# Side-chain swaps in a minibinder against a nucleotidyl transferase domain

The target was a polymerase nucleotidyl transferase domain-containing protein.

Target sequence: METTDRIYSARAAYAALLESSLKRVVTVLSGLEGIKRISLVGSYARGRADLFTDLDILVVMDTDLSFIDRLRMLYPLLALPVDLDLLCYTPGELERMQDRPFIKHLRREEVVLYETSTS

Starting binder sequence: RIMKKLSEMSDEQVEEFFDAAAKLAKKAEEVAEGEDEEEKDELYDELSELADAADAMGFDEEYEKLKEGAKLLR

The two are predicted to dock like this:
């Protein structure tokens, strides 16, 4: 009984960490210049949340940075108590890459958390 | 996972990472001829994950090498 109660408590605590982490991601990233969209993707977007679930976040922003330099800039801004995976594209990149298998899969499961007005 | 690790690497380390991925894709030729089905499944999953990373970054040549390796295993 005690072991079962501890497992339920751990699951509830982790779910709360995931939820607060999502709010923090949106709060921090939406303040960045050039941000167009912030979305949840991957396993958590599909409603598959467990003790090993990562947060997979898609960021769409205007930027001149390279793909890797965007990640080097973004990851330090997000000191989260859960594992985080980031992808960052410009709007133009997403249009040009829209037929790639990875991008089509990504967009199929996308849950938009924050979006500015589109042109 | 892979994206955070890449963000912590130097540009040289990123190059080495995808060079190693290409070598792993070539190993699929040997593994495919073997009879260790668990090894085949594990390598397939690893190559598929690496191929997704290459596709996400627009690395066409790396993507094709990784996809070809994975196809040998399934």

Binding was never measured, and every structure and outcome described here was computed.

## 1. M3I and M57R

Swapping M3I in the binder's first helix and M57R in its third made predicted affinity much lower. M3 had rested against target F67, L71 and L87, and M57 against F67 and I68. The variant could not be placed reliably. Charged arginine probably suited this hydrophobic patch poorly, although branched isoleucine may also have fitted badly.

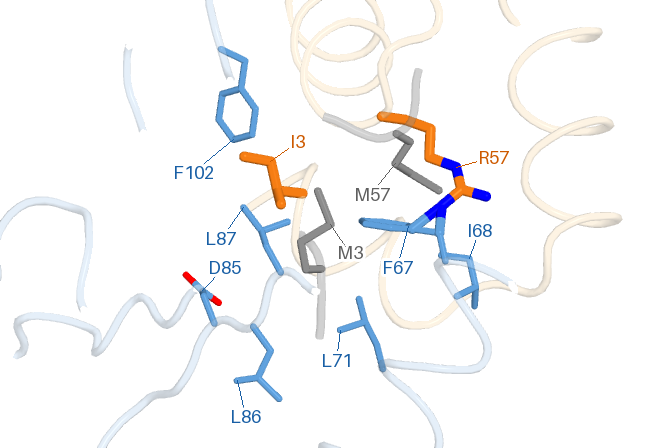
M3I and M57R near target F67, I68, L71 and L87, with old side chains gray, new ones orange and target residues blue. Dashes in these pictures mark polar contacts in a single prediction; the text goes by what most predictions agree on, which may be fewer bonds.

## 2. D52A and A56S

With D52A and A56S, both in helix 3, predicted affinity was lower than for the starting design. Binder position 52 still touched target F102. A56 had packed against F102 and made a backbone hydrogen bond to target Y89, whereas serine only grazed them. That loss suggests serine fitted less well, though a cost from D52A could not be excluded.

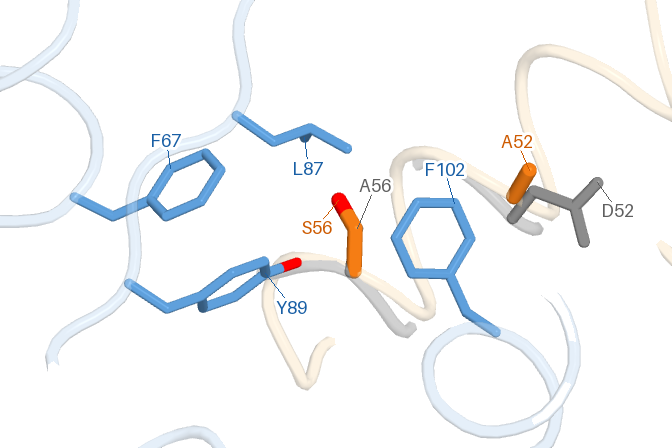
D52A and A56S beside target F67, L87, Y89 and F102.

## 3. D55L and D60I

Predicted affinity fell sharply with D55L in helix 3 and D60I in helix 4. Both aspartates had formed salt bridges with target R100, and D55 had also packed against target F102 and hydrogen-bonded to its backbone. The new binding mode was uncertain, but hydrocarbon side chains could supply none of those polar interactions.

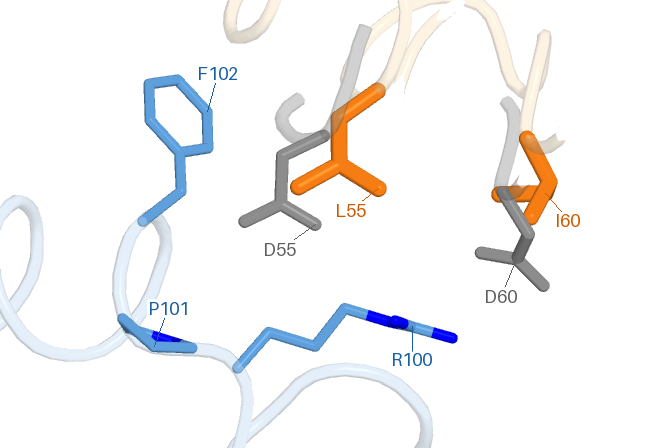
D55L and D60I with target R100, P101 and F102.

## 4. D11S and Y63W

Pairing D11S in helix 2 with Y63W in helix 4 gave much lower predicted affinity. D11 had formed a salt bridge with target R72, while Y63 only brushed target P101. No dependable complex emerged, so either the lost charge or the bulkier ring could have been responsible.

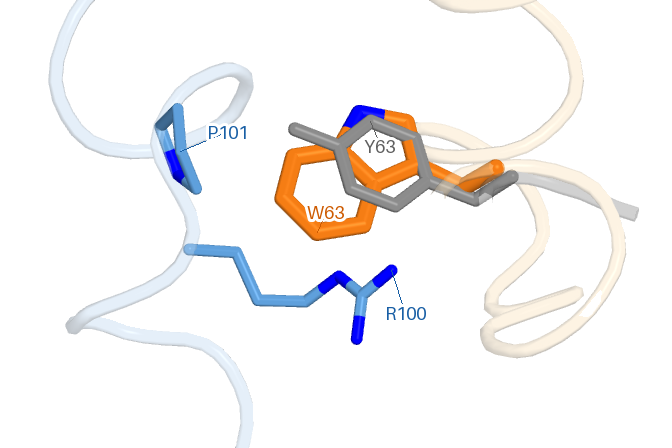
Y63W near target R100 and P101.

## 5. D11E and Y63F

At the same positions, D11E and Y63F lowered predicted affinity relative to the start, and the binder's placement was uncertain. Glutamate kept the charge that had paired with target R72 but lengthened the side chain, while phenylalanine removed a hydroxyl from the ring near target P101. Staying closer to the original chemistry may explain why the loss was smaller than in variant 4.

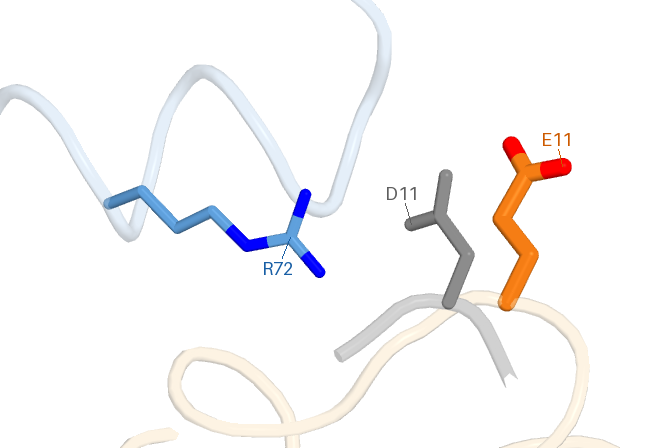
D11E beside target R72.

## 6. K4E and D55H

The variant carrying K4E in helix 1 and D55H in helix 3 had far lower predicted affinity. K4 had met target Y75 through packing and a backbone hydrogen bond, and D55 had engaged target R100 and F102. The new contacts were unresolved. Histidine probably could not replace the acid's salt bridge, and the charge reversal at position 4 may have added to the cost.

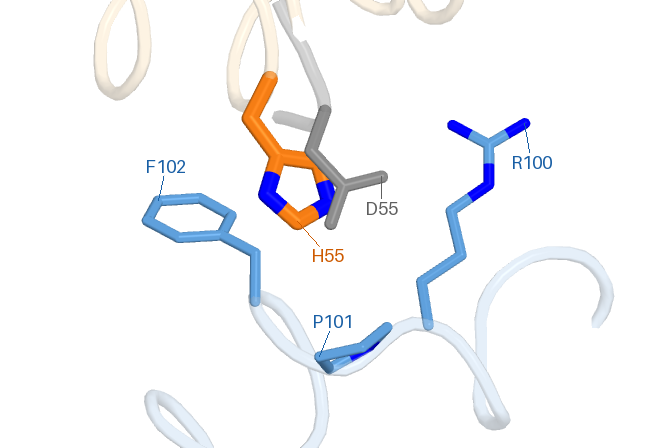
D55H with target R100, P101 and F102.

## 7. M9F and A56D

M9F, in the loop after helix 1, and A56D, in helix 3, together lowered predicted affinity greatly. The original residues had made backbone hydrogen bonds to target R72 and Y89, respectively. Although the variant had no trustworthy placement, a plausible problem was the larger, charged aspartate where alanine had nestled against target F102.

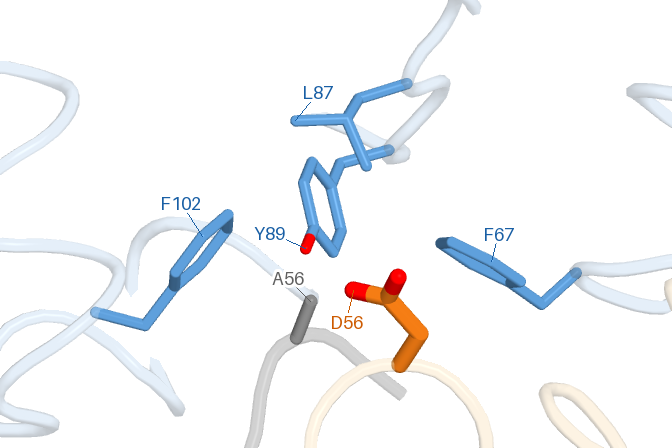
A56D overlaid on the earlier design's pose, near target F67, L87, Y89 and F102.

## 8. R1G and D60Y

With R1G at the binder's N-terminus and D60Y in helix 4, predicted affinity was higher. Position 1 exchanged a salt bridge with target D54 for a backbone hydrogen bond to D85, on a target strand. Y60 lay against target R100 in place of the earlier salt bridge.

Binder M3 and K4 also gained backbone hydrogen bonds to D85, and M3 packed against it. Meanwhile, binder S7 lost its packing with target R72, as did M57 with target I68. Flexible glycine may have let the terminus settle against the strand, but neither swap was tested alone. Both were carried forward in what became the current lead.

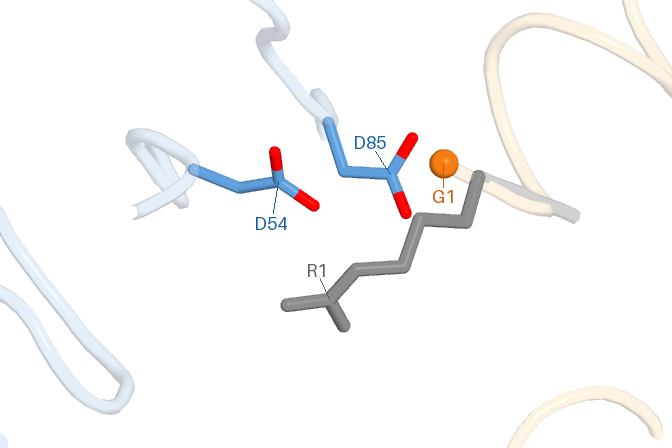
R1G with target D54 and D85.

## 9. G1Y and D11E

Adding G1Y at the terminus and D11E in helix 2 left predicted affinity far below that of the current lead. G1 had hydrogen-bonded to target D85, and D11 had paired with target R72. Their replacements could not be located with confidence. Tyrosine may have crowded the terminus, and glutamate, also present in variant 5, may have been too long.

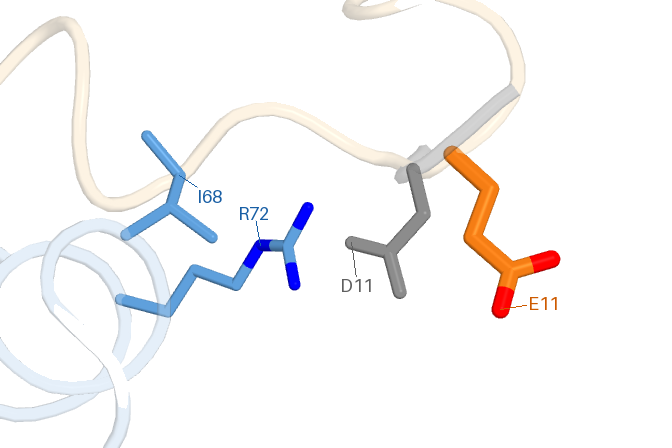
D11E superimposed on the earlier design's pose, beside target I68 and R72.

## 10. M3V and M57A

A large drop in predicted affinity followed M3V in helix 1 and M57A in helix 3. In the current lead, M3 touched target F67, L71, D85 and L87, while M57 touched F67. No reliable arrangement was found, perhaps because the shorter side chains left this largely hydrophobic surface uncovered.

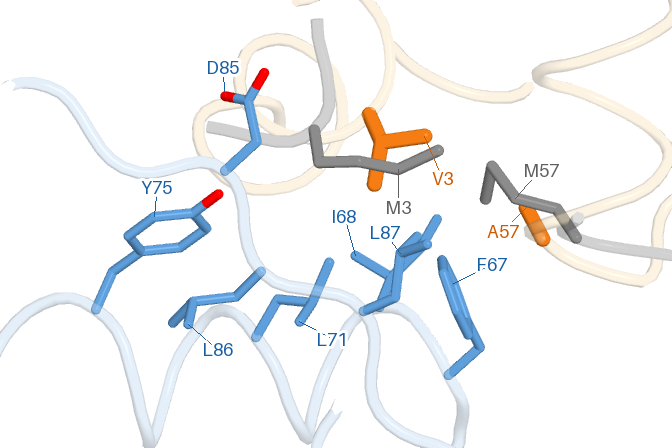
M3V and M57A near target F67, I68, L71, D85 and L87.

## 11. G1A and L6P

The terminal swap G1A, combined with L6P in helix 1, made predicted affinity much lower. G1 had bonded to target D85, whereas L6 only skimmed target I68 in the current lead. The variant's orientation was uncertain. Proline lacks a backbone amide hydrogen and may have disrupted the helix, though losing glycine could also have mattered.

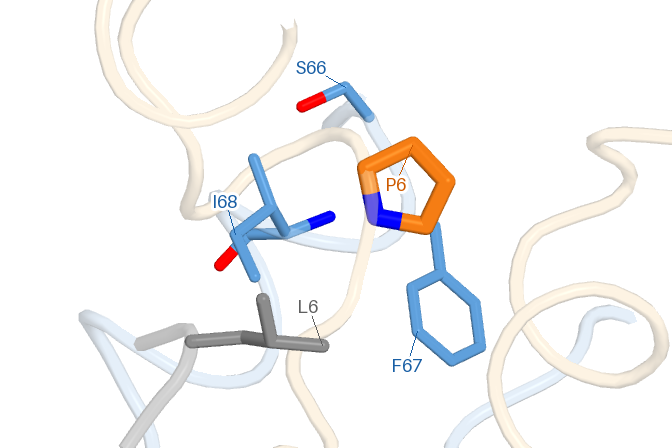
L6P laid over the earlier design's pose, with target S66, F67 and I68.

## 12. M9D and S10E

For the neighbouring loop swaps M9D and S10E, predicted affinity was far lower. The M9 backbone had hydrogen-bonded to target R72, which S10 scarcely reached. Acids near an arginine might seem attractive, yet no convincing complex formed in the model. The old contacts did not explain the loss.

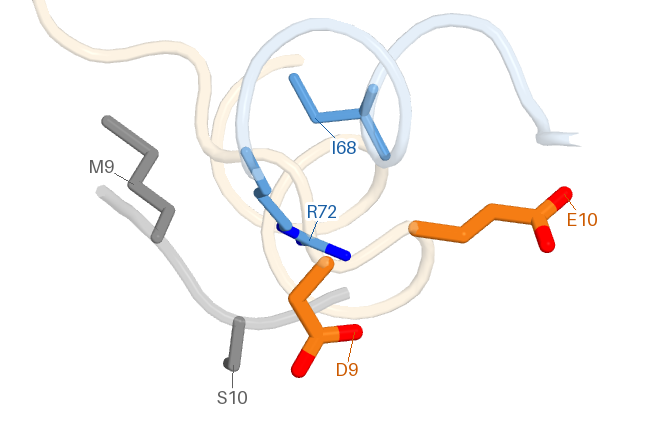
M9D and S10E mapped onto the earlier design's pose, near target I68 and R72.

## 13. M3K and D55G

M3K in helix 1 and D55G in helix 3 sharply lowered predicted affinity. Lysine introduced a charge where methionine had met target F67, L71 and L87, and glycine removed the side chain that had engaged target R100 and F102. Either could have accounted for the poorly defined complex.

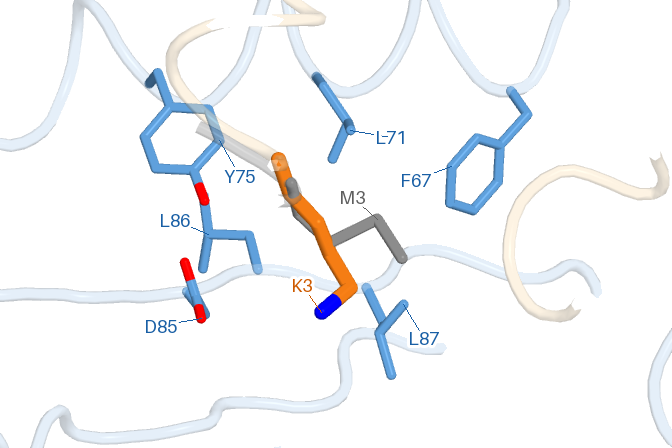
M3K among target F67, L71, D85 and L87.

## 14. I2F and D55L

Predicted affinity was much lower with I2F in helix 1 and D55L in helix 3. I2 had made a backbone hydrogen bond to target D85, which phenylalanine could in principle keep. Leucine, however, could not reproduce the polar bonds from D55 to target R100 and F102. The new interface was unresolved, but large losses with every D55 replacement pointed toward a need for the carboxylate.

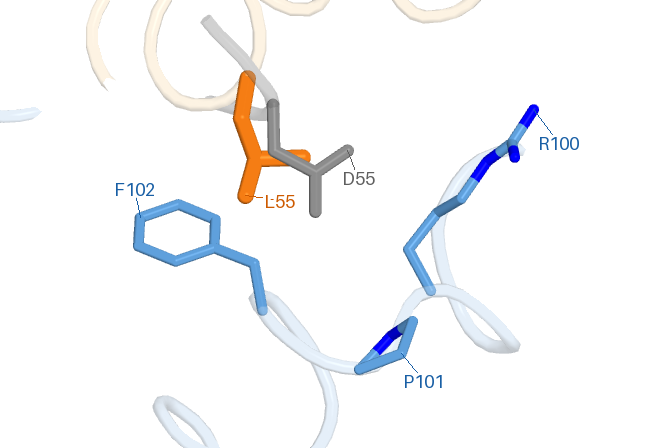
D55L beside target R100, P101 and F102.

## 15. M3L and M57Y

Combining M3L in helix 1 with M57Y in helix 3 gave far lower predicted affinity. Both methionines had leaned on target F67, and the variant could not be positioned securely. Since both replacements were largely hydrophobic, shape may have mattered, through either leucine's branching or tyrosine's bulk.

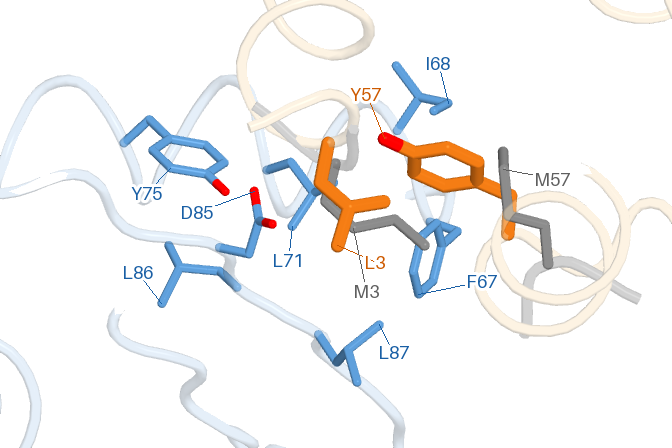
M3L and M57Y with target F67, I68, L71 and L87.

## 16. M3F and Q13E

Swapping M3F in helix 1 and Q13E in helix 2 raised predicted affinity. F3 no longer packed against target L71, but kept F67, D85 and L87, along with the backbone hydrogen bond to D85. Binder M57 regained contact with target I68, while position 13 had no steady partner on the target before or after. A flat aromatic ring plausibly suited the patch, although an indirect effect of Q13E remained possible. Both swaps entered the current lead.

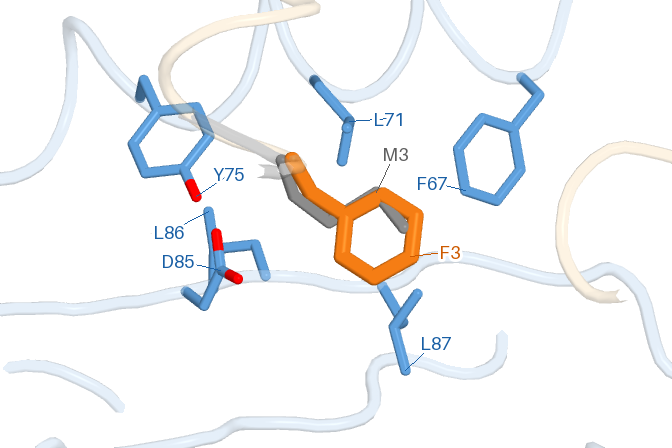
M3F among target F67, L71, D85 and L87.

## 17. V14I and E29P

V14I and E29P, both in helix 2, gave higher predicted affinity than the current lead. Valine had hardly reached target I68, whereas isoleucine, one carbon larger, packed against it. Binder M57 lost its own contact with I68. Position 29 made no lasting target contact in either form. Better filling beside I68 may explain the gain, but the proline's contribution was not isolated. Both swaps were kept.

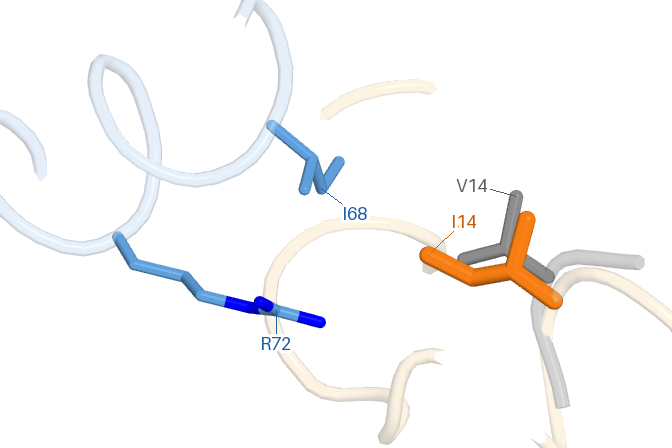
V14I beside target I68 and R72.

## The resulting design

Variant 17 was the best overall, carrying R1G, M3F, Q13E, V14I, E29P and D60Y. Its predicted affinity was much higher than that of the starting binder, and its interface was modelled with confidence.

Final binder sequence: GIFKKLSEMSDEEIEEFFDAAAKLAKKAPEVAEGEDEEEKDELYDELSELADAADAMGFYEEYEKLKEGAKLLR

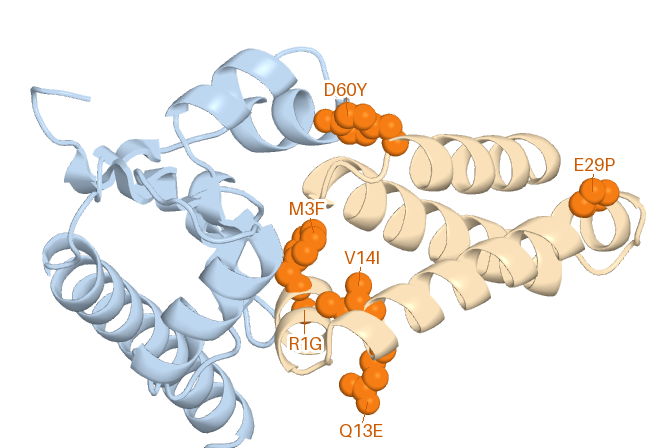
The whole final complex, with the target pale blue, the binder pale orange and side chains that differ from the start as orange spheres.

## What this target wants from a binder

The predictions favored well-fitted hydrophobic side chains over the target's nonpolar surface. In the final model, phenylalanine at binder position 3 met target F67, L87 and F102, as well as D85. Isoleucine at 14 covered I68, and methionine at 57 touched F67. A small alanine at 56 sat against F102, with its backbone bonded to Y89. Binder K4 and S7 added packing at target Y75, as did binder D52 at target F102.

Around this patch, the predictions favored aspartate at binder position 11 for target R72, and at 55 for target R100 and the F102 backbone. The binder's M9 backbone also bonded to R72. Other salt bridges appeared dispensable, since glycine at position 1 and tyrosine at 60 were together preferred to the original charged residues.

The predictions disfavored variants that replaced binder D11, D55 or M57, put charged or branched aliphatic residues at 3, or made 56 polar. The same held for those that enlarged G1, placed proline at 6 or acidified the loop at 9 and 10. Because all swaps came in pairs, each single-position preference remained an inference.